Biochemist: The target is a DUF1934 domain-containing protein from Bacillota, possibly a single domain of it. The site is a surface of strands with adjoining glycine-rich loops, and the binder is a nanobody.

Target sequence: MAEHVQITVRSTSRFGGQEDQLIFRGTGTLEKLPEGWHLRYEAANEADGSAIVSDVKLETATHRAVVINEADSGGYGLLLDPKTPTATRIDGGDGGSLTLNVVTQEVAWQLSRQGHGFITLAYTLLIGTQPLSVLRVELTLTKEENRT

Starting nanobody: QVQLVETGGGLVQAGGSLRLSCAASGRTFSTYTMAWFRQAPGTEREFVALINIKSTAVYADSVKGRFVISRDNDKNMAYLQMNSLKSEDTAIYYCGASRSANVLRLLSPRGYDYWGQGTQVTVSS

Structure prediction before any mutation:
Amino acid sequence: MAEHVQITVRSTSRFGGQEDQLIFRGTGTLEKLPEGWHLRYEAANEADGSAIVSDVKLETATHRAVVINEADSGGYGLLLDPKTPTATRIDGGDGGSLTLNVVTQEVAWQLSRQGHGFITLAYTLLIGTQPLSVLRVELTLTKEENRT
Amino acid sequence: QVQLVETGGGLVQAGGSLRLSCAASGRTFSTYTMAWFRQAPGTEREFVALINIKSTAVYADSVKGRFVISRDNDKNMAYLQMNSLKSEDTAIYYCGASRSANVLRLLSPRGYDYWGQGTQVTVSS
Repeated sequence: MAEHVQITVRSTSRFGGQEDQLIFRGTGTLEKLPEGWHLRYEAANEADGSAIVSDVKLETATHRAVVINEADSGGYGLLLDPKTPTATRIDGGDGGSLTLNVVTQEVAWQLSRQGHGFITLAYTLLIGTQPLSVLRVELTLTKEENRT
Repeated sequence: QVQLVETGGGLVQAGGSLRLSCAASGRTFSTYTMAWFRQAPGTEREFVALINIKSTAVYADSVKGRFVISRDNDKNMAYLQMNSLKSEDTAIYYCGASRSANVLRLLSPRGYDYWGQGTQVTVSS
């Protein structure tokens, strides 16, 4: 029983003293499952139109998030676990890969079955033990209505 | 706004070294993240290394410890020092430039706005 939603994604990243802020807008589906929540969405960058397709699973028992992102710039998966570092492998084309450690500062949400709410994901990407980038991703969901 | 020209490629035996240079035209070189990508026949362009405007460097796993990226903003140059070369390093190496500060975009060729023509590196066994 998935609810159709409108999504705004505000992503702030810091990399080596540079900051970037991206806003994506789009639509998707929100479903309550026994184990948590499942959000799937497709959105476009407000500034340049580039697209992202994202699959977000929120686990109530563990308070973790599993995020699978597919973008024009490539795809990656994240396990965001506030209790322990995880790792991800970022593909940089057909053979250029990079293994990053992930330290999660926050996985929080307040969601309704009617398709309203928010999700906050805050995490740090590291090479080994050295911080590389800090990210904060805030998703706002509203029930999709008829277009006017 | 930015034109990029790579030099320094050539033929080298395995275990050898090469230094690639990327000369940039334009007044705004210091505002770009610079990167090296490479492409072997039958493959897509793959990430090798990048260096942001604050000289923070990131390397693909396959080149860590062997390659060093650097930049010289006074000369509008980026460099890739390649040591302990292996036959699998054989490729055309491309220099790219981007204004993005998002590291996840910068690991993909699509995160770069400007590219050079490439320089061939051939590592013989």

Structural biologist: Numbering runs sequentially along each chain, without an antibody scheme. None of these binders has been made or assayed, so all structures and effects on binding are predictions.

Biochemist: What does N52W do in CDR2?

Structural biologist: Predicted binding is essentially unchanged. Asn52 packs against target Phe15 and hydrogen-bonds to its backbone. Tryptophan gives up that bond but reaches target Leu132, while binder Leu50 and Leu106 lose Phe15. Gains and losses appear to cancel, and the starting design remains the current lead.

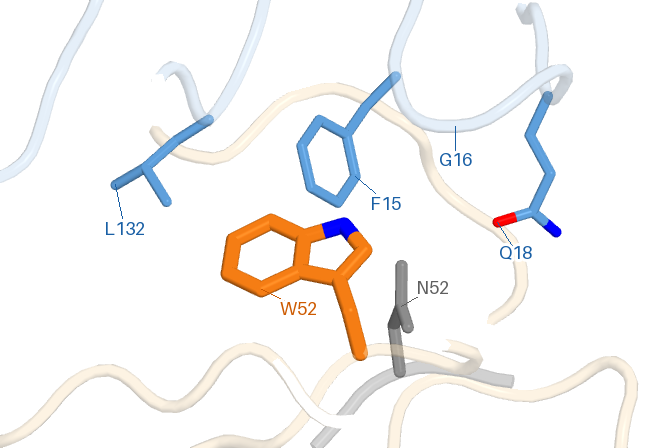
N52W near target Phe15 and Leu132, with the old side chain gray, the new one orange and target residues blue. Throughout, dashed lines are the polar contacts of just the one model drawn; the text goes by what most predictions agree on, which may be fewer bonds.

Biochemist: And L50F/L107D/S108R, spanning CDR2 and CDR3?

Structural biologist: That mutant is inferior by the score and is dropped. Phe50 still meets target Phe15, but Asp107 keeps only Ile90 of the target's Ile90/Leu98 pair, and Arg108 forfeits serine's hydrogen bond to the target Ser73 backbone. A carboxylate against a hydrophobic patch is a plausible cost, though the mutations aren't separated.

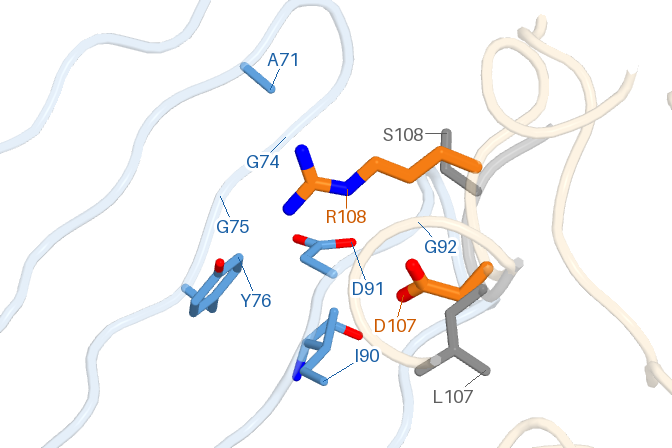
S108R and L107D near target Tyr76, Ile90 and Gly92.

Biochemist: What about L104M in CDR3?

Structural biologist: The modelled interface is about as good as before, so leucine stays. Both side chains rest on target Tyr76, Ile90 and Leu125, suggesting that this patch accepts different hydrophobic shapes.

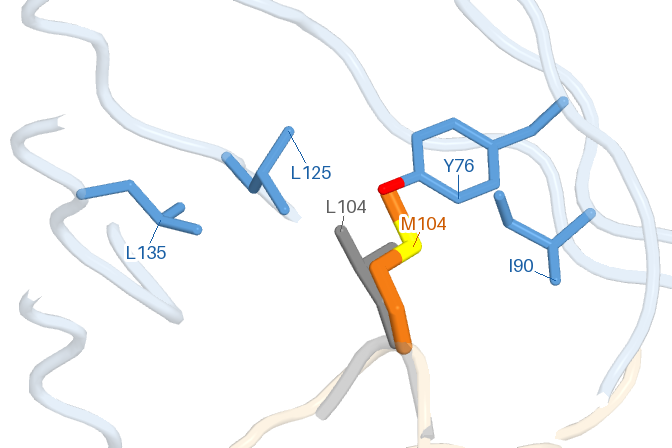
L104M beside target Tyr76, Ile90, Leu125 and Leu135.

Biochemist: How does T33N/N52D/T56I/N102F fare?

Structural biologist: Predicted binding is stronger, making this the current lead. In CDR3, Asn102 only grazes the target, whereas Phe102 lies across its strands at Ser11 to Ser13 and Asp20 to Leu22. In CDR1, Asn33 gains a hydrogen bond to target Gln18. Asp52 loses the backbone bond to target Phe15, and Ile56 makes no lasting contact. The surface buried by the ring is an attractive explanation, but the credit belongs to the set.

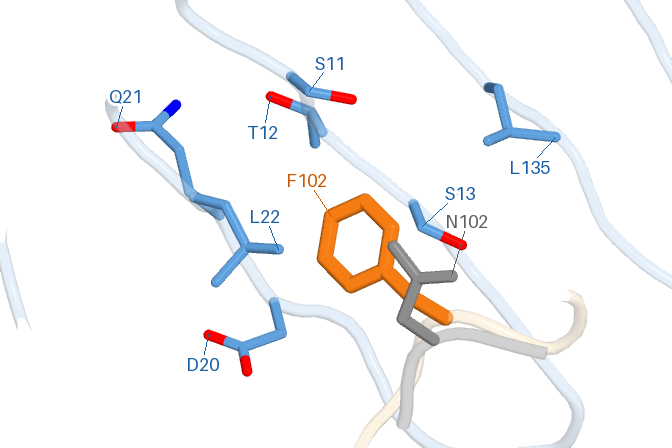
N102F against target Ser11 to Ser13 and Asp20 to Leu22.

Biochemist: What happens with A101W, next door?

Structural biologist: It is predicted to destabilize the complex severely, and is discarded. Ala101 sits against target Gln18 to Asp20, its backbone bonded to target Ser13. Tryptophan loses that fit, the nanobody shifts, and framework Phe47 loses its backbone bond to target Gly92. There is probably no room for so large a ring.

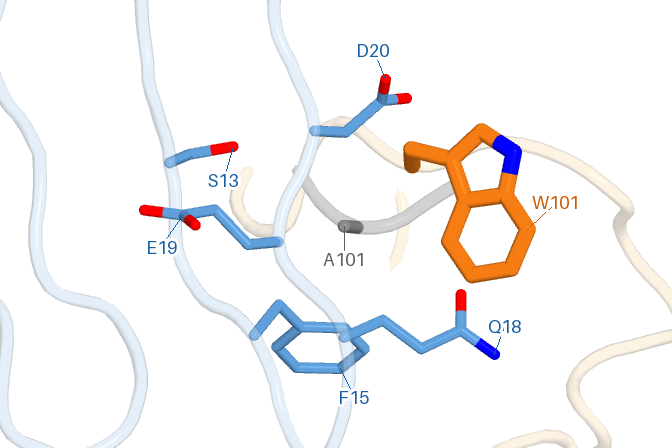
A101W near target Ser13, Gln18, Glu19 and Asp20.

Biochemist: And T31S/N33R/L107P?

Structural biologist: The modelled interface deteriorates sharply, so the lead stands. Ser31 gains a backbone bond to target Gln18, while Arg33 trades its predecessor's bond to Gln18 for contact with target Phe15. Pro107 still touches target Ile90 and Leu98, but the bond from binder Phe47 to target Gly92 disappears. Proline may distort CDR3, although the CDR1 mutations could also contribute.

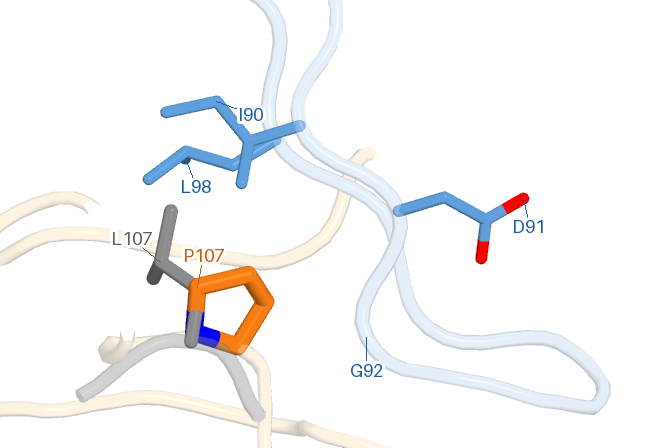
L107P beside target Ile90, Gly92 and Leu98.

Biochemist: What comes of I53F/F102K/L104R/R110L?

Structural biologist: Predicted binding is far weaker, and the mutant is set aside. No reliable arrangement of the complex emerges. In the lead, Ile53 touches target Gln18, and Arg110 touches target Asp72 and Ser73. Phe102 and Leu104 both bury hydrophobic surface, so putting charges there is a likely liability.

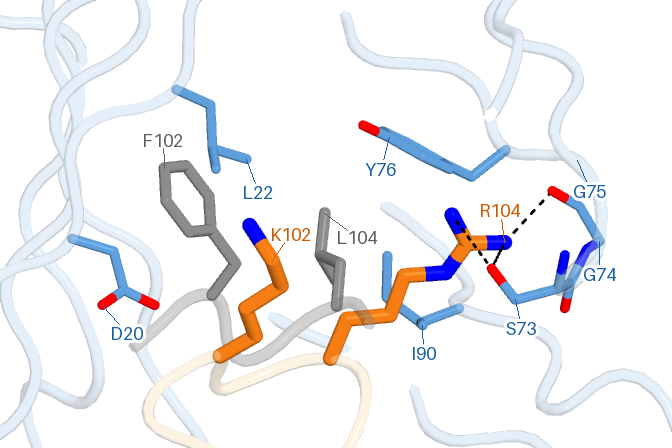
L104R and F102K with target Asp20, Leu22, Tyr76 and Ile90.

Biochemist: Does T31H in CDR1 change anything?

Structural biologist: By the score it is level with the lead, so threonine is retained. Either residue merely brushes target Gln18, as expected at the rim of an interface.

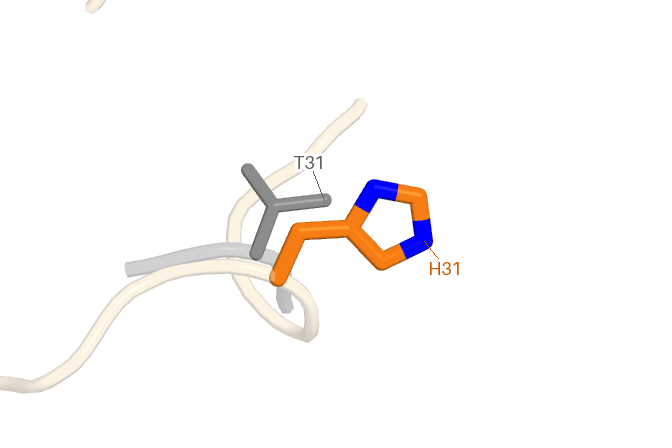
T31H, with no target residue close enough to be drawn.

Biochemist: How about V103M/L107V/R110I, all in CDR3?

Structural biologist: Together they are predicted to impair binding greatly, and none is kept. The lead's Val103 meets target Phe15, Leu132 and Ser133, Leu107 covers target Ile90 and Leu98, and Arg110 lies by target Asp72. The first two swaps preserve hydrophobicity but alter shape, and the third removes a charge. With no dependable placement of the mutant, I can't say which matters.

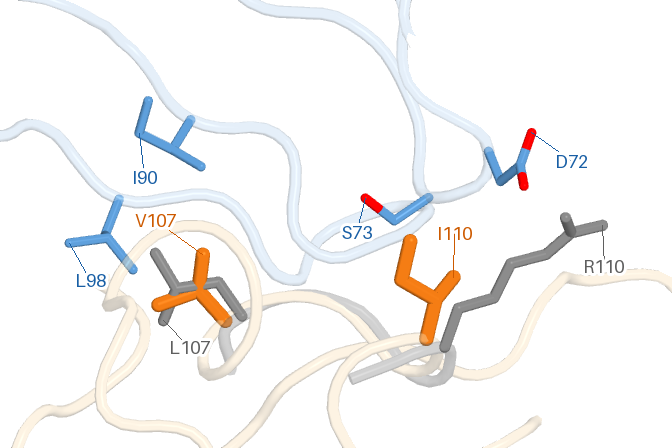
R110I and L107V, overlaid on the earlier design's pose, near target Asp72, Ser73, Ile90 and Leu98.

Biochemist: And S100H, in the same loop?

Structural biologist: It is markedly inferior by the score, so serine stays. Ser100 hardly reaches target Phe15 and Gln18, and histidine makes no steady contact. Yet framework Glu46, Phe47 and Asp61 lose contacts with target Gly95, Gly92 and Leu98, respectively. The effect may be indirect, through loop shape; the local contacts don't explain it.

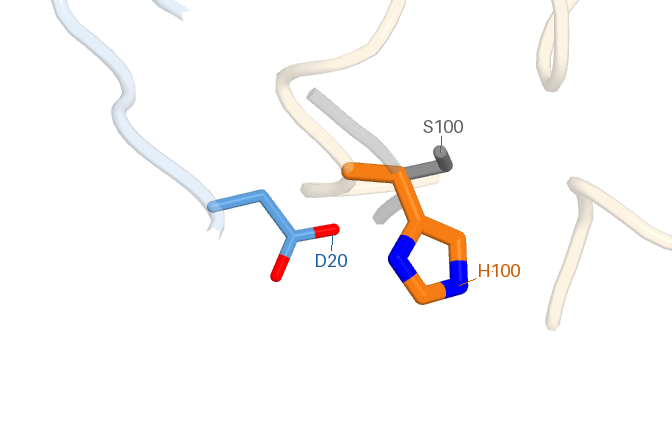
S100H near target Asp20.

Biochemist: What does K54V/F102N/L106I give?

Structural biologist: Much weaker predicted binding, leaving the lead in place. Val54 loosens the contact with target Gly16, and Ile106 keeps leucine's contact with target Phe15. Restoring Asn102 leaves only glancing contact with target Ser13 and Leu22. That supports a role for the ring, without isolating it.

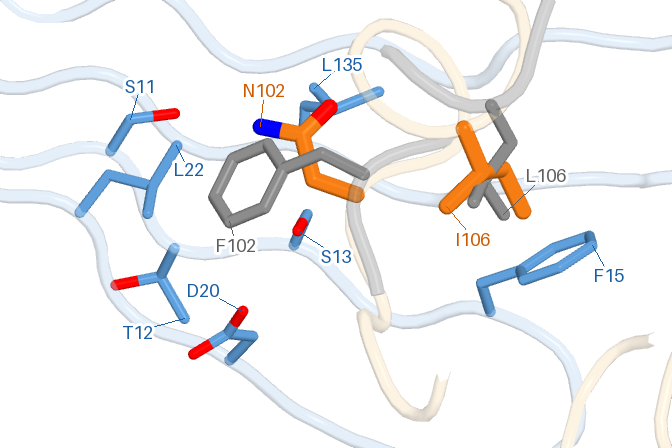
F102N and L106I near target Ser13, Phe15, Asp20 and Leu22.

Biochemist: What about K54E in CDR2?

Structural biologist: The modelled interface improves, and this mutant becomes the current lead. Lysine and glutamate both lie against target Gly16, so the contacts offer no explanation. Reversing the charge may help through longer-range electrostatics, but that is conjecture.

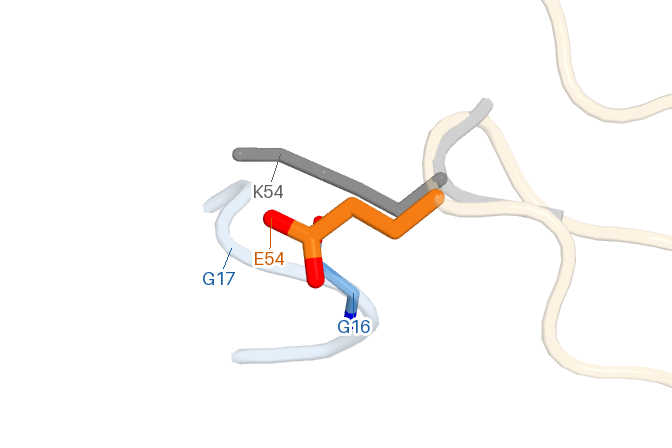
K54E beside target Gly16 and Gly17.

Biochemist: And R110K in CDR3?

Structural biologist: Predicted binding holds roughly steady, and arginine is kept. Arg110 forms a salt bridge with target Asp72; lysine touches Asp72 and target Ser73 without one. That particular bridge seems dispensable, at least while the positive charge remains.

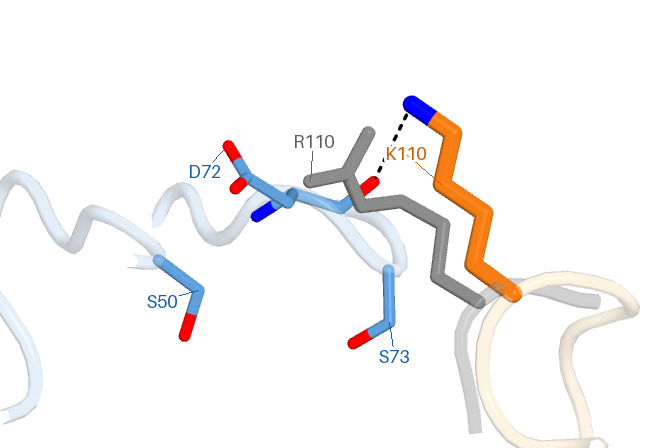
R110K near target Asp72 and Ser73.

Biochemist: How does CDR2 take L50W/I53V/E54K/I56W?

Structural biologist: The combination is predicted to destabilize the complex heavily and is abandoned. It yields no trustworthy bound structure. In the lead, Leu50 touches target Phe15, Ile53 touches target Gln18, and Ile56 skims target Gln130. Two tryptophans may crowd this region, and the mutant also undoes the favorable glutamate at 54.

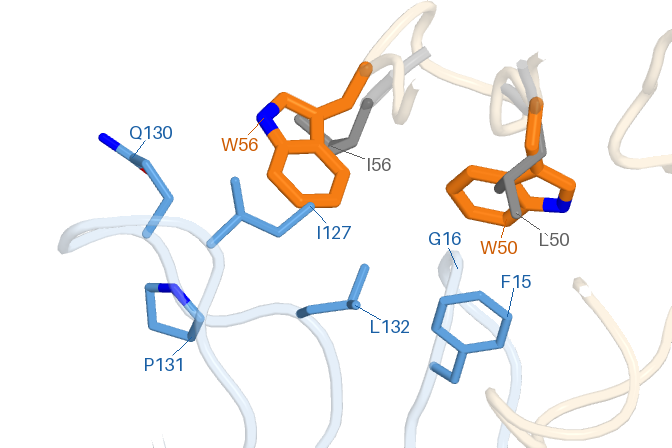
I56W and L50W near target Phe15, Ile127, Gln130 and Leu132.

Biochemist: What is the result of E54F/F102V/S108V?

Structural biologist: The modelled interface deteriorates badly, so the lead is unchanged. Val102 scarcely reaches target Leu22, Val108 cannot make serine's hydrogen bond to target Ser73, and Phe54 moves from target Gly16 to Gly17 and Gln18. The nanobody shifts, losing framework bonds to target Gly92 and Gly95. Hydrophobicity alone may not suffice at 102, though the other mutations cloud that inference.

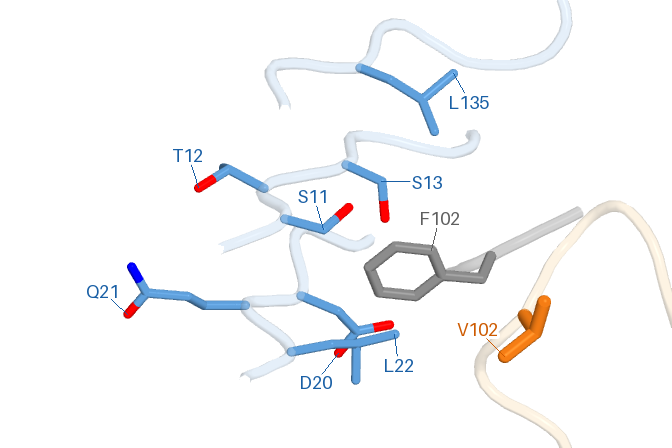
F102V near target Ser11 to Ser13 and Asp20 to Leu22.

Biochemist: And N33F/V58I/A101S/F102A?

Structural biologist: This mutant is far inferior by the score and goes no further. Its position on the target is too uncertain to read contacts from. It enlarges Asn33 near target Phe15, Val58 against target Ile127 and Leu132, and the closely fitted Ala101. It also removes the Phe102 ring, which I suspect contributes.

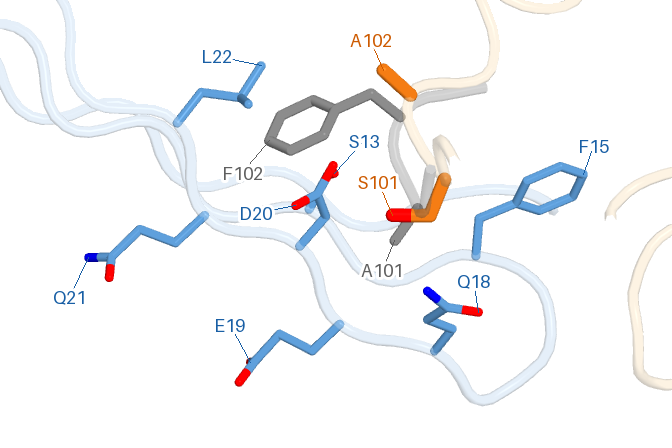
A101S and F102A near target Ser13, Gln18, Asp20 and Leu22.

Biochemist: What does V58A/S100R/L104F do?

Structural biologist: It is predicted to improve binding and takes over as the current lead. Phe104 keeps target Tyr76, Ile90 and Leu125, adds Leu135, and bonds through its backbone to target Ser73. Arg100 forms a salt bridge with target Asp20, so size alone is unlikely to explain histidine's result there. In CDR2, Ala58 keeps target Ile127 and exchanges Leu132 for Leu98. Fuller coverage of the hydrophobic patch may help, but no mutation is isolated.

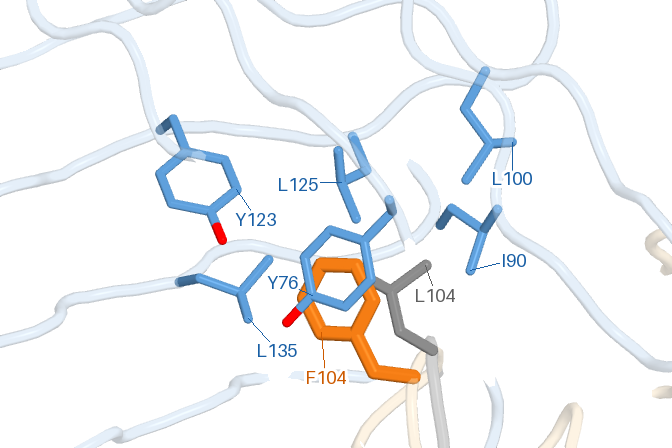
L104F among target Tyr76, Ile90, Leu125 and Leu135.

Biochemist: And Y59R/R99Q/R105W?

Structural biologist: The modelled interface neither improves nor deteriorates appreciably, so the lead is retained. Binder positions 59 and 99 make only marginal contact either way. Trp105 loses arginine's salt bridge to target Asp48 and hydrogen bond to target Ser50, and binder Arg100 loses its bridge too, while Val103 regains target Phe15. Those bridges apparently contribute little, or their loss is offset.

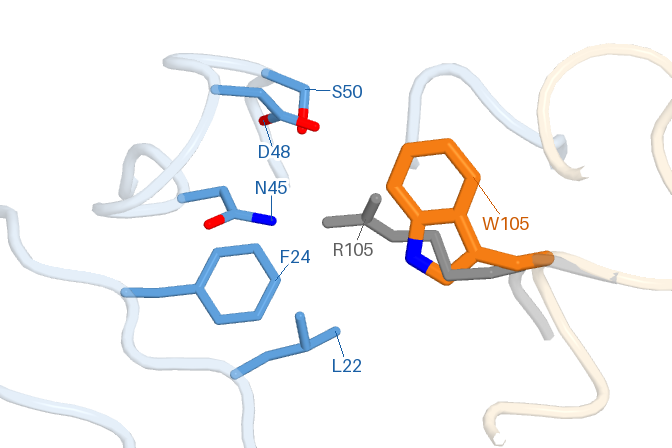
R105W near target Leu22, Asp48 and Ser50.

Biochemist: Which design is best overall?

Structural biologist: The one carrying T33N/N52D/K54E/T56I/V58A/S100R/N102F/L104F. Its predicted binding is far stronger than the starting design's, and its interface is modelled with confidence.

Final nanobody: QVQLVETGGGLVQAGGSLRLSCAASGRTFSTYNMAWFRQAPGTEREFVALIDIESIAAYADSVKGRFVISRDNDKNMAYLQMNSLKSEDTAIYYCGASRRAFVFRLLSPRGYDYWGQGTQVTVSS

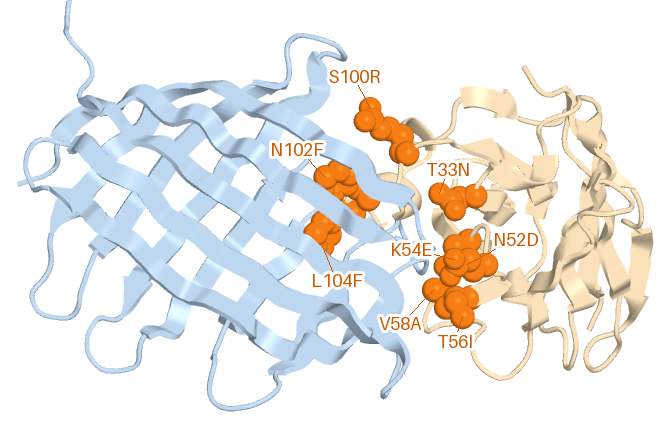
The whole final complex, with the target pale blue, the binder pale orange and side chains that differ from the start as orange spheres.

Biochemist: So what does this target want from a binder?

Structural biologist: The predictions favor a CDR3 with an aromatic ring at 102, across the target strands bearing Ser13 and Leu22, and a sizeable hydrophobe at 104, against target Tyr76, Ile90 and Leu125. They favor a small residue at 101 and leucine at 107, over target Ile90 and Leu98. Binder Leu50 and Leu106 flank target Phe15, and glutamate is preferred to lysine at 54. The framework contributes too, with Phe47 bonded to target Gly92 and Asp61 to target Ser97 and Thr99. Individual salt bridges look negotiable.

They argue against tryptophan at 101 and histidine at 100. Less certainly, since these come from combined mutations, avoid shrinking 102, putting charges at 102, 104 or 107, introducing proline at 107, or crowding CDR2 with large rings.